# Designing a minibinder against a Natronococcus DUF7344 protein

The target was a DUF7344 domain-containing protein from Natronococcus.

Target sequence: MSRRDVTESSPRTVWRLLADPHRRYLLERLHPGEPVTLSSLAAEIAARDRGEPVEAVDPPRRRRVEIALAHNHLPRLADWGVVAYDPSTNQVVLTADRETRRLLEASLRWIC

Starting binder sequence: SILELFANPSEEDRVERRAFVGGLLYAWEEYQHVFSPEQQEFMRRLAAGGEGDFTERDLRIAEEALRLAIRFADDPDDADLFRRLLERLEAA

The two are predicted to dock like this:
């Protein structure tokens, strides 16, 4: 069983993806057609976790978040066709189609 | 109101309704073992696409199911999601 198509996925699959606070941030932060580097996302998440500016994030903390994104969160989101991560360019991009984006946005509204 | 969301055929309301139903089905998928037979029957109807007429009784069943899911959640992220959804239902 390879990559699942999120357009065939039920709305419950979206909620499973949104259960983790870091995945919620990623999906709120990423916009269609706007790649963001893994390092930048990791710094933003690390800063948010402690309520501090991005400039205050120390490299070991940023790296721990980077590892979690690269090995857990991004692969999970990619399995459902929601994001793509290119290690050669270090870029993350939102790949969810319009229907999936509408459902993500609606689900985030119920959570917030 | 939530009942109006299920009775209203607008395209925006359909997406909102699908999102709401998704939250309930996620709770069921993760915690169905704590649900009563009535709650499980309700969730099976939702999973089969029975989103039509949502009654006030259905809302009470959903609220009680969410309270159980929150009570028995062993993942605090799940409990937080269900609490947020329950707060939206109670505000309606």
């Amino acid at each position: 069983m390879s990559r699942r198509d999120v357009t065939e996925s039920s709305p419950r699959t979206v909620w499973r993806l949104l259960a983790d606070p870091h995945r919620r941030y990623l999906l709120e932060r990423l916009h269609p057609g706007e790649p963001v580097t893994l390092s930048s996302l990791a710094a933003e998440i690390a800063a948010r976790d402690r309520g501090e500016p991005v400039e205050a994030v120390d490299p070991p903390r940023r790296r721990r978040v980077e590892i979690a994104l690269a090995h857990n969160h991004l692969p999970r989101l990619a399995d459902w066709g929601v994001v793509a991560y290119d290690p050669s360019t270090n870029q993350v991009v939102l790949t969810a189609d319009r229907e999936t984006r509408r459902l993500l946005e609606a689900s985030l509204r119920w959570i917030c | 109101s939530i009942l109006e969301l299920f009775a209203n055929p607008s395209e925006e309301d359909r997406v909102e309704r699908r999102a709401f139903v998704g939250g309930l089905l996620y709770a069921w998928e993760e915690y169905q073992h704590v649900f009563s037979p009535e709650q499980q029957e309700f969730m099976r109807r939702l999973a089969a696409g029975g989103e039509g007429d949502f009654t006030e009784r259905d809302l009470r069943i959903a609220e009680e199911a969410l309270r159980l899911a929150i009570r028995f959640a062993d993942d605090p992220d799940d409990a937080d999601l269900f609490r947020r959804l329950l707060e939206r239902l109670e505000a309606a």

Every structure and outcome described here is a computed prediction, and none comes from a measurement.

## 1. Positions 11 and 26

The first candidate made two replacements in binder helix 2: glutamate 11 to leucine and tyrosine 26 to histidine. Glu11 had no stable contact with the target, whereas Tyr26 lay against the target's Trp15, Arg16 and Ala19.

The pair was predicted to weaken binding, so the starting design remained the parent, the best design so far. Leu11 found no lasting partner, and His26 kept target Trp15 and Arg16 but lost Ala19. The smaller, more polar ring may have covered this patch less well, although the replacements were not tested separately.

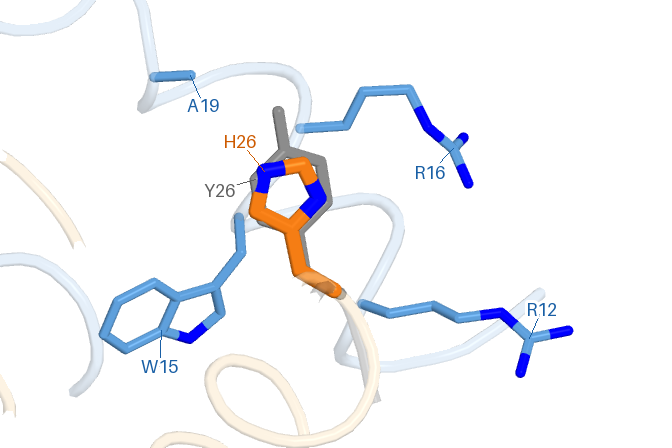
Tyrosine 26 to histidine, with the old side chain in gray, the new one in orange, and target Arg12, Trp15, Arg16 and Ala19 in blue. Throughout, dashed lines are the polar contacts of just the one model drawn; the description keeps to bonds found in a majority of the models.

## 2. Position 20

This candidate changed phenylalanine 20 to tryptophan in binder helix 2, where the original ring rested on the target's Trp110.

It ranked worse than the parent and was set aside. Trp20 still met target Trp110, so the contacts did not explain the loss. The larger ring may have fitted the available space less comfortably.

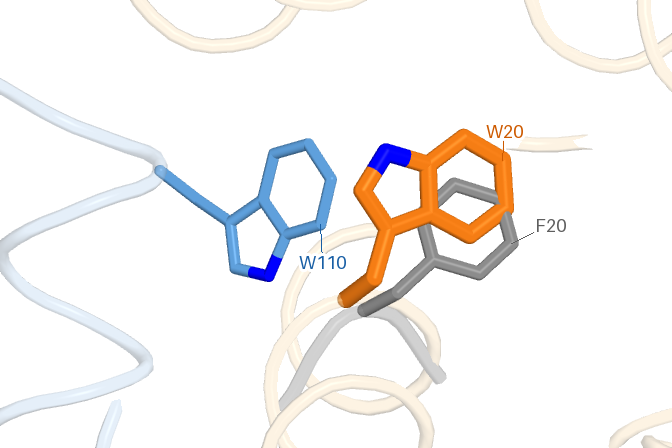
Phenylalanine 20 to tryptophan, beside target Trp110.

## 3. Position 18

Arginine 18 to isoleucine, also in binder helix 2, replaced a residue that formed a salt bridge with the target's Glu99.

The replacement was predicted to be neutral and was not kept. Ile18 leaned on target Pro11, while binder Glu16 exchanged its side-chain hydrogen bond to target Trp110 for a packing contact. Either the new nonpolar contact offset the lost salt bridge, or the bridge had contributed little.

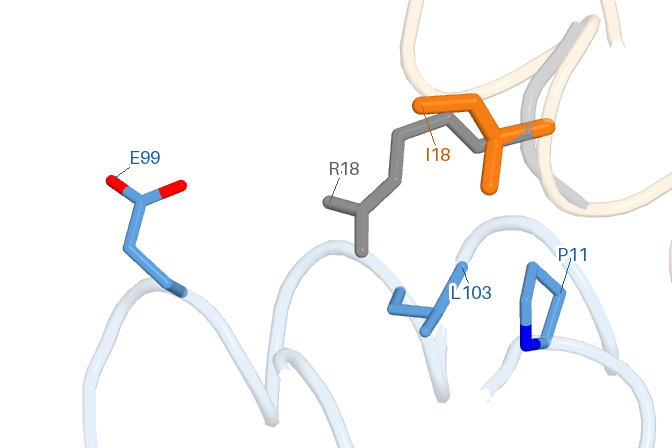
Arginine 18 to isoleucine, with target Pro11, Glu99 and Leu103.

## 4. Positions 77 and 88

Two replacements were made in binder helix 5: aspartate 77 to asparagine and arginine 88 to lysine. Asp77 touched the target's Pro21 and sat near its Asp20, another negative charge. Arg88 lay against target Trp110 and hydrogen-bonded to the backbone of target Arg109.

Predicted binding was stronger, and this candidate became the parent. Asn77 kept the Pro21 contact without placing a like charge beside Asp20. Lys88 stayed on Trp110 but now bonded to the backbone of target Cys112. Elsewhere, binder Arg18 left target Glu99 for Pro11 and Leu103.

Asparagine has nearly the shape of aspartate without its charge, so relief of repulsion was a plausible cause. The relocated hydrogen bond was another, and neither replacement could be credited alone.

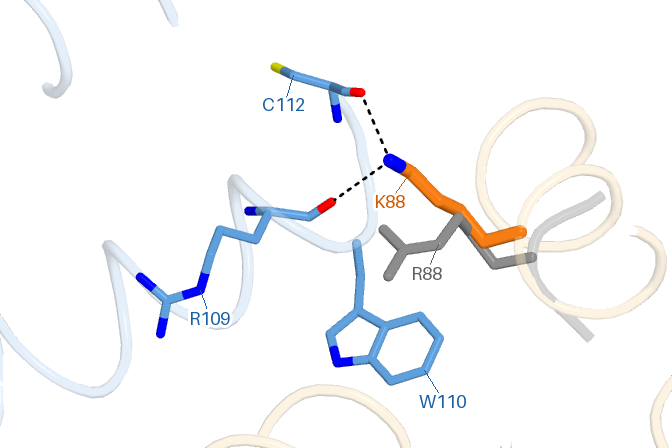
Arginine 88 to lysine, with target Arg109, Trp110 and Cys112.

## 5. Positions 11 and 88

The next candidate combined glutamate 11 to tyrosine with lysine 88 to tyrosine. In the parent, Glu11 only grazed target Arg102, while Lys88 engaged target Trp110 and the Cys112 backbone.

The result was a large predicted loss, and the parent stood. Tyr11 packed against Arg102 and hydrogen-bonded to it. Tyr88 retained Trp110 but bonded to the backbone of target Arg109 instead of Cys112. A rigid ring may have suited the end of the target chain less well than a flexible lysine, but either replacement could have been responsible. Added contacts did not guarantee a better rank.

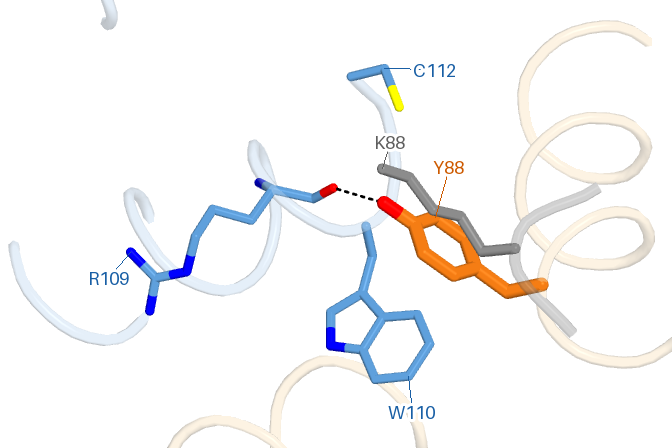
Lysine 88 to tyrosine, with target Arg109, Trp110 and Cys112.

## 6. Position 26

Tyrosine 26 to isoleucine was tried alone. In this parent, the binder's Tyr26 rested on target Trp15 and Arg16.

The candidate ranked far worse and was dropped. Ile26 touched both residues and also target Arg12, so no missing partner accounted for the result. A flat aromatic ring probably matched the broad faces of tryptophan and arginine better than a short, branched side chain. That would also fit the milder loss in the histidine candidate, which retained a small ring.

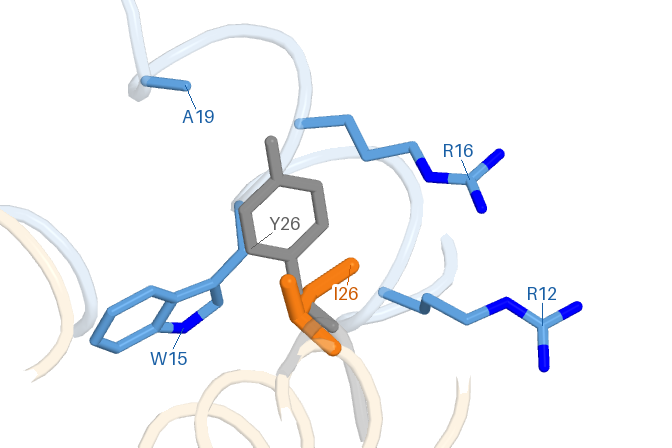
Tyrosine 26 to isoleucine, among target Arg12, Trp15, Arg16 and Ala19.

## 7. Position 20

Phenylalanine 20 to tyrosine added a hydroxyl group to the binder ring that lay against target Trp110.

This was predicted to be deleterious, and Phe20 stayed. Tyr20 preserved the contact, but binder Leu85 came away from Trp110 and binder Lys88 lost its hydrogen bond to target Cys112. As with tryptophan, a larger and somewhat more polar side chain may have disturbed a close fit, here with effects reaching helix 5.

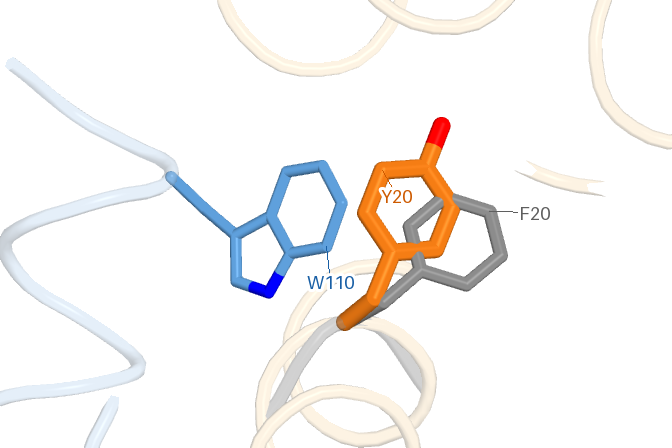
Phenylalanine 20 to tyrosine, next to target Trp110.

## 8. Position 19

This candidate changed alanine 19 to phenylalanine in binder helix 2. Ala19 nestled against the target's Ala106 and Ser107, and its backbone hydrogen-bonded to target Trp15.

Predicted binding was much weaker, so the parent was retained. Phe19 could not be placed reliably, leaving no new contacts to interpret. The helix probably approached the target so closely here that a methyl group fitted and a phenyl ring did not.

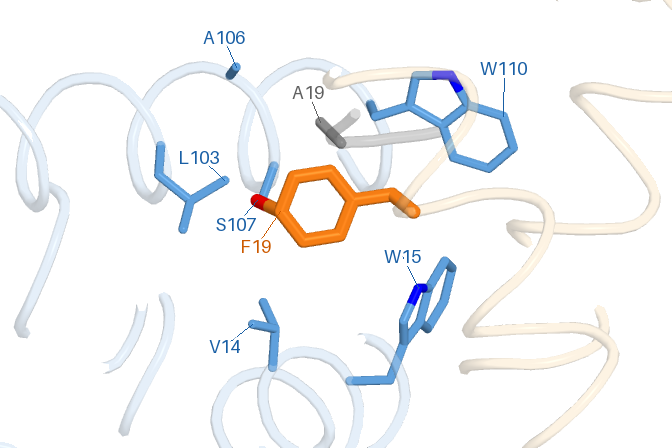
Alanine 19 to phenylalanine, with target Val14, Trp15, Leu103, Ala106, Ser107 and Trp110.

## 9. Position 85

Leucine 85 to arginine altered a residue in binder helix 5 that touched both Trp15 and Trp110 of the target.

The replacement was predicted to be strongly deleterious and was discarded. Arg85 still reached both tryptophans, but binder Leu5 lost its contact with Trp110, binder Glu16 lost its backbone hydrogen bond to that residue, and binder Arg18 left target Pro11. The likely cost was putting a charge into a nonpolar site, where it would be partly stripped of water.

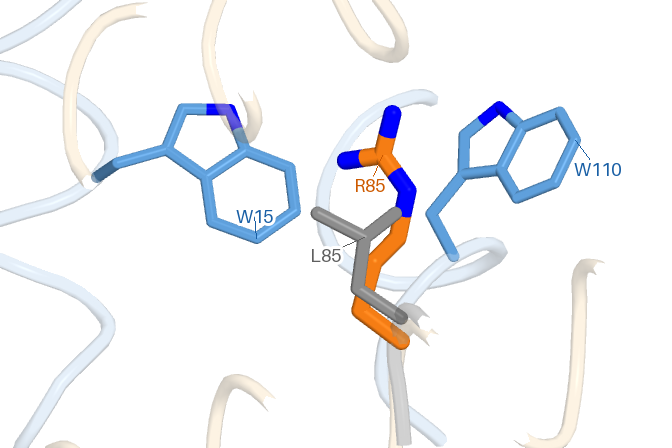
Leucine 85 to arginine, with target Trp15 and Trp110.

## 10. Positions 11 and 20

Glutamate 11 to tyrosine was paired with phenylalanine 20 to lysine. Binder Glu11 had brushed target Arg102, and Phe20 had rested on target Trp110.

The pair ranked far worse and was not carried forward. Tyr11 made no persistent contact, while Lys20 lay along Trp110. Binder Val15 gained target Leu103, but binder Leu5 lost Trp110 and binder Lys88 lost its bond to target Cys112. Trading a nonpolar ring for a charged chain was a plausible cause, given the other results at position 20, though Tyr11 may have contributed.

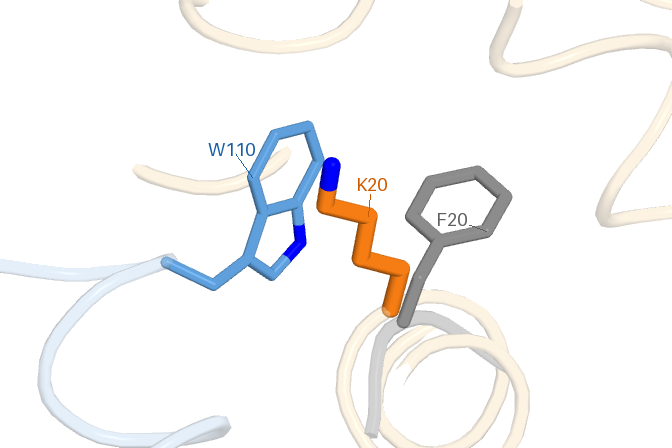
Phenylalanine 20 to lysine, beside target Trp110.

## 11. Positions 81 and 84

Binder helix 5 received leucine 81 to phenylalanine and arginine 84 to phenylalanine. Leu81 touched target Trp15, Ala19 and Ile111. Arg84 lay against Ile111 and hydrogen-bonded to its backbone, while sitting near the like charge of target Arg24.

A large predicted loss left the parent in place. Phe81 added target Leu18 and Arg24 to the old contacts, and Phe84 touched target Ile111 and Cys112 without the hydrogen bond. Binder Asn77 gained a bond to the Ala19 backbone, but binder Asp80 lost its salt bridge to Arg24, and contacts around target Trp110 were rearranged. The two rings may have displaced the helix, although their separate effects were unknown.

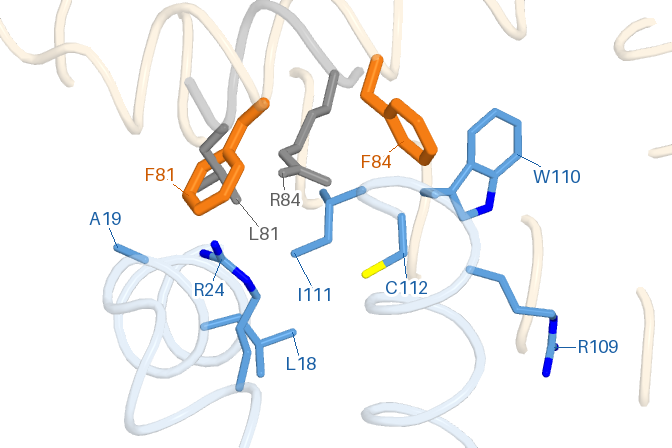
Leucine 81 to phenylalanine and arginine 84 to phenylalanine, with target residues including Leu18, Ala19, Arg24, Ile111 and Cys112.

## 12. Position 84

Arginine 84 to glutamate reversed the charge of the binder residue that sat near target Arg24 and bonded to the backbone of target Ile111.

The reversal was predicted to weaken binding and was not adopted. Glu84 still touched Ile111, but it lost the hydrogen bond and formed no salt bridge with Arg24. Binder Lys88 gained a bond to the backbone of target Trp110, while binder Leu5 lost Trp110 and binder Asp80 lost its bridge to Arg24. Arginine's ability to donate a hydrogen bond may have outweighed the nearby repulsion.

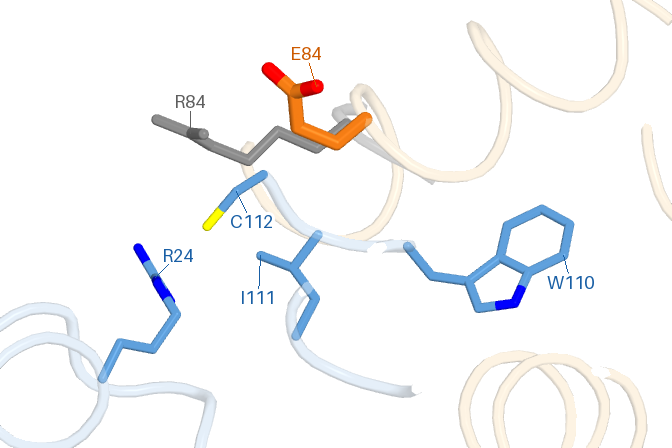
Arginine 84 to glutamate, with target Arg24, Trp110, Ile111 and Cys112.

## 13. Positions 23 and 84

This candidate joined glycine 23 to isoleucine, in binder helix 2, with arginine 84 to tryptophan. Gly23 made only glancing contact with target Trp15, and Arg84 engaged target Ile111 as before.

Predicted binding was far weaker, and the parent was unchanged. Neither new side chain had a dependable modelled position. Glycine may have been leaving room for Trp15, or tryptophan may have been a poor substitute for Arg84, but the contacts could not settle this.

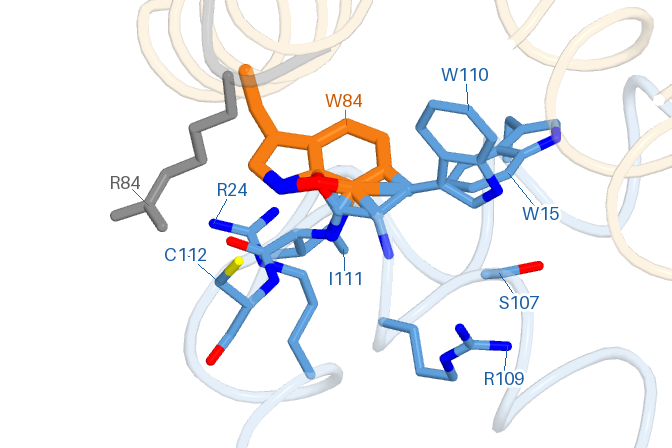
Arginine 84 to tryptophan, with target residues including Trp15, Arg24, Trp110 and Ile111.

## 14. Positions 12 and 80

Glutamate 12 to lysine in binder helix 2 accompanied aspartate 80 to leucine in helix 5. Glu12 scarcely reached target Arg102, and Asp80 formed a salt bridge with target Arg24.

The candidate ranked about level with the parent, which was kept. Lys12 had no stable partner, Leu80 only skimmed Arg24, and binder Arg84 was no longer close to that positive charge. Reduced repulsion may have balanced the lost bridge, or both positions may have mattered little.

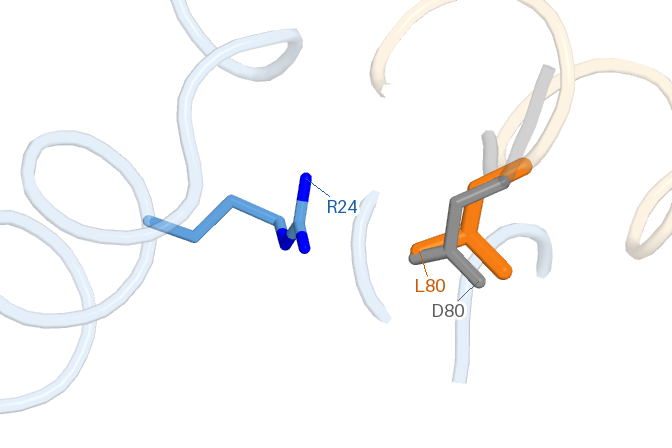
Aspartate 80 to leucine, beside target Arg24.

## 15. Position 18

Arginine 18 to glutamine shortened a binder side chain that, in this parent, lay across target Pro11 and Leu103.

Predicted binding was essentially unchanged, and Arg18 remained. Gln18 made only slight contact with those residues. Binder Val15 picked up Leu103, and binder Lys88 lost its bond to target Cys112. Together with the isoleucine result, this suggested a tolerant position, and also that the Cys112 bond was not essential.

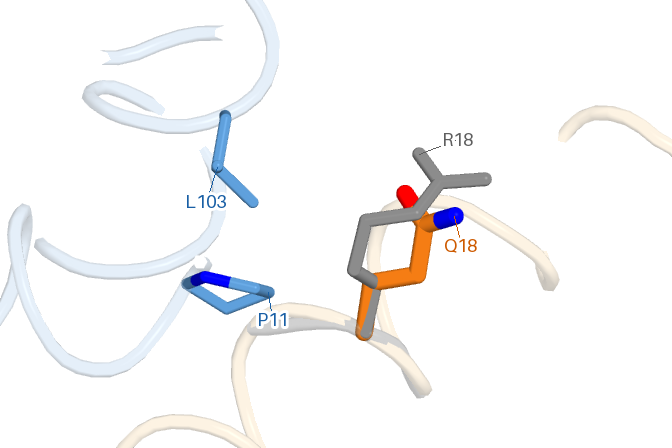
Arginine 18 to glutamine, with target Pro11 and Leu103.

## 16. Position 85

Leucine 85 to phenylalanine changed the binder residue that contacted target Trp15 and Trp110.

The replacement was predicted to be beneficial, and the candidate became the parent. Phe85 kept both tryptophans as partners. Binder Glu16 and Leu89 now packed against Trp110, although the Leu5 contact and the Glu16 backbone hydrogen bond to it were lost. A broader, uncharged ring probably filled this aromatic site more fully than leucine had.

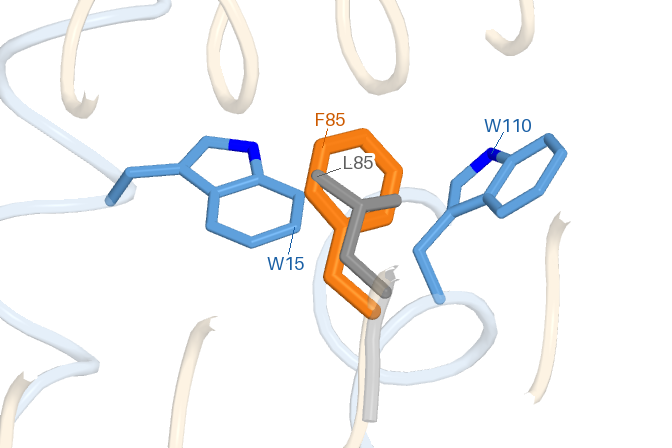
Leucine 85 to phenylalanine, with target Trp15 and Trp110.

## 17. Position 85

Phenylalanine 85 to isoleucine put a branched aliphatic side chain in place of the binder ring touching target Trp15 and Trp110.

This was predicted to weaken binding greatly, so Phe85 was retained. Ile85 reached Trp15 but not Trp110. Binder Glu16 regained its backbone bond to Trp110, and binder Arg18 lost target Pro11. Nonpolar character alone seemed insufficient without the shape and reach to span both tryptophans.

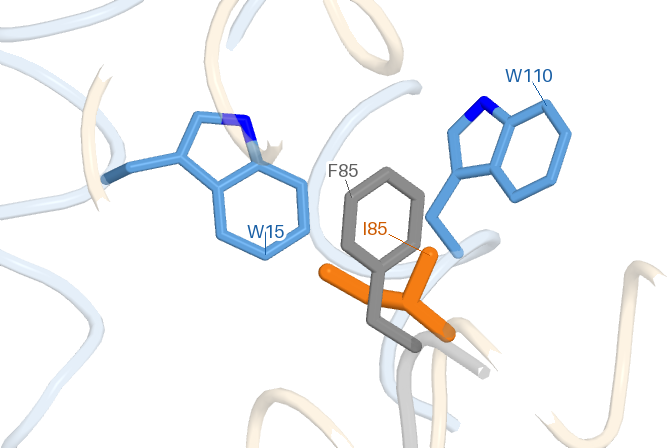
Phenylalanine 85 to isoleucine, with target Trp15 and Trp110.

## The final design and what the target favored

Candidate 16 was the best design overall, carrying aspartate 77 to asparagine, leucine 85 to phenylalanine and arginine 88 to lysine. It ranked far better than the starting design, and its interface was predicted with confidence.

Final binder sequence: SILELFANPSEEDRVERRAFVGGLLYAWEEYQHVFSPEQQEFMRRLAAGGEGDFTERDLRIAEEALRLAIRFADDPNDADLFRRFLEKLEAA

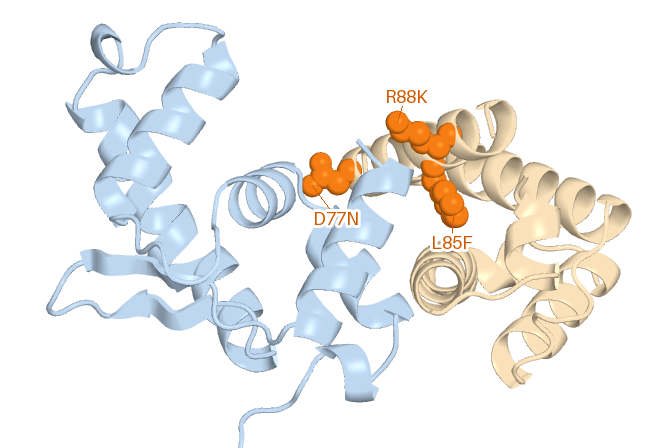
The whole final complex, with the target in pale blue, the binder in pale orange and the side chains that differ from the start as orange spheres.

The predictions favored a binder whose helices 2 and 5 fitted closely around the target's Trp15 and Trp110. Among the side chains tried, they preferred phenylalanine at binder positions 20 and 85, tyrosine at 26, and a small alanine at 19. Arginine was favored at 84, where it bonded to the target backbone. Support for binder Gly23, Leu81, an uncharged Asn77 and Lys88 was less direct, because these positions changed only in pairs.

Around this core, binder Glu16 and Glu29 formed modelled salt bridges with target arginines, though neither was varied. Binder position 18 tolerated change, as did 12 and 80 when replaced together. The predictions argued against bulk at 19, a larger or more polar side chain at 20, loss of the ring at 26, a negative charge at 84, and a positive or short, branched residue at 85. Overall, they favored a close match of shape around the target's two tryptophans over simply adding contacts.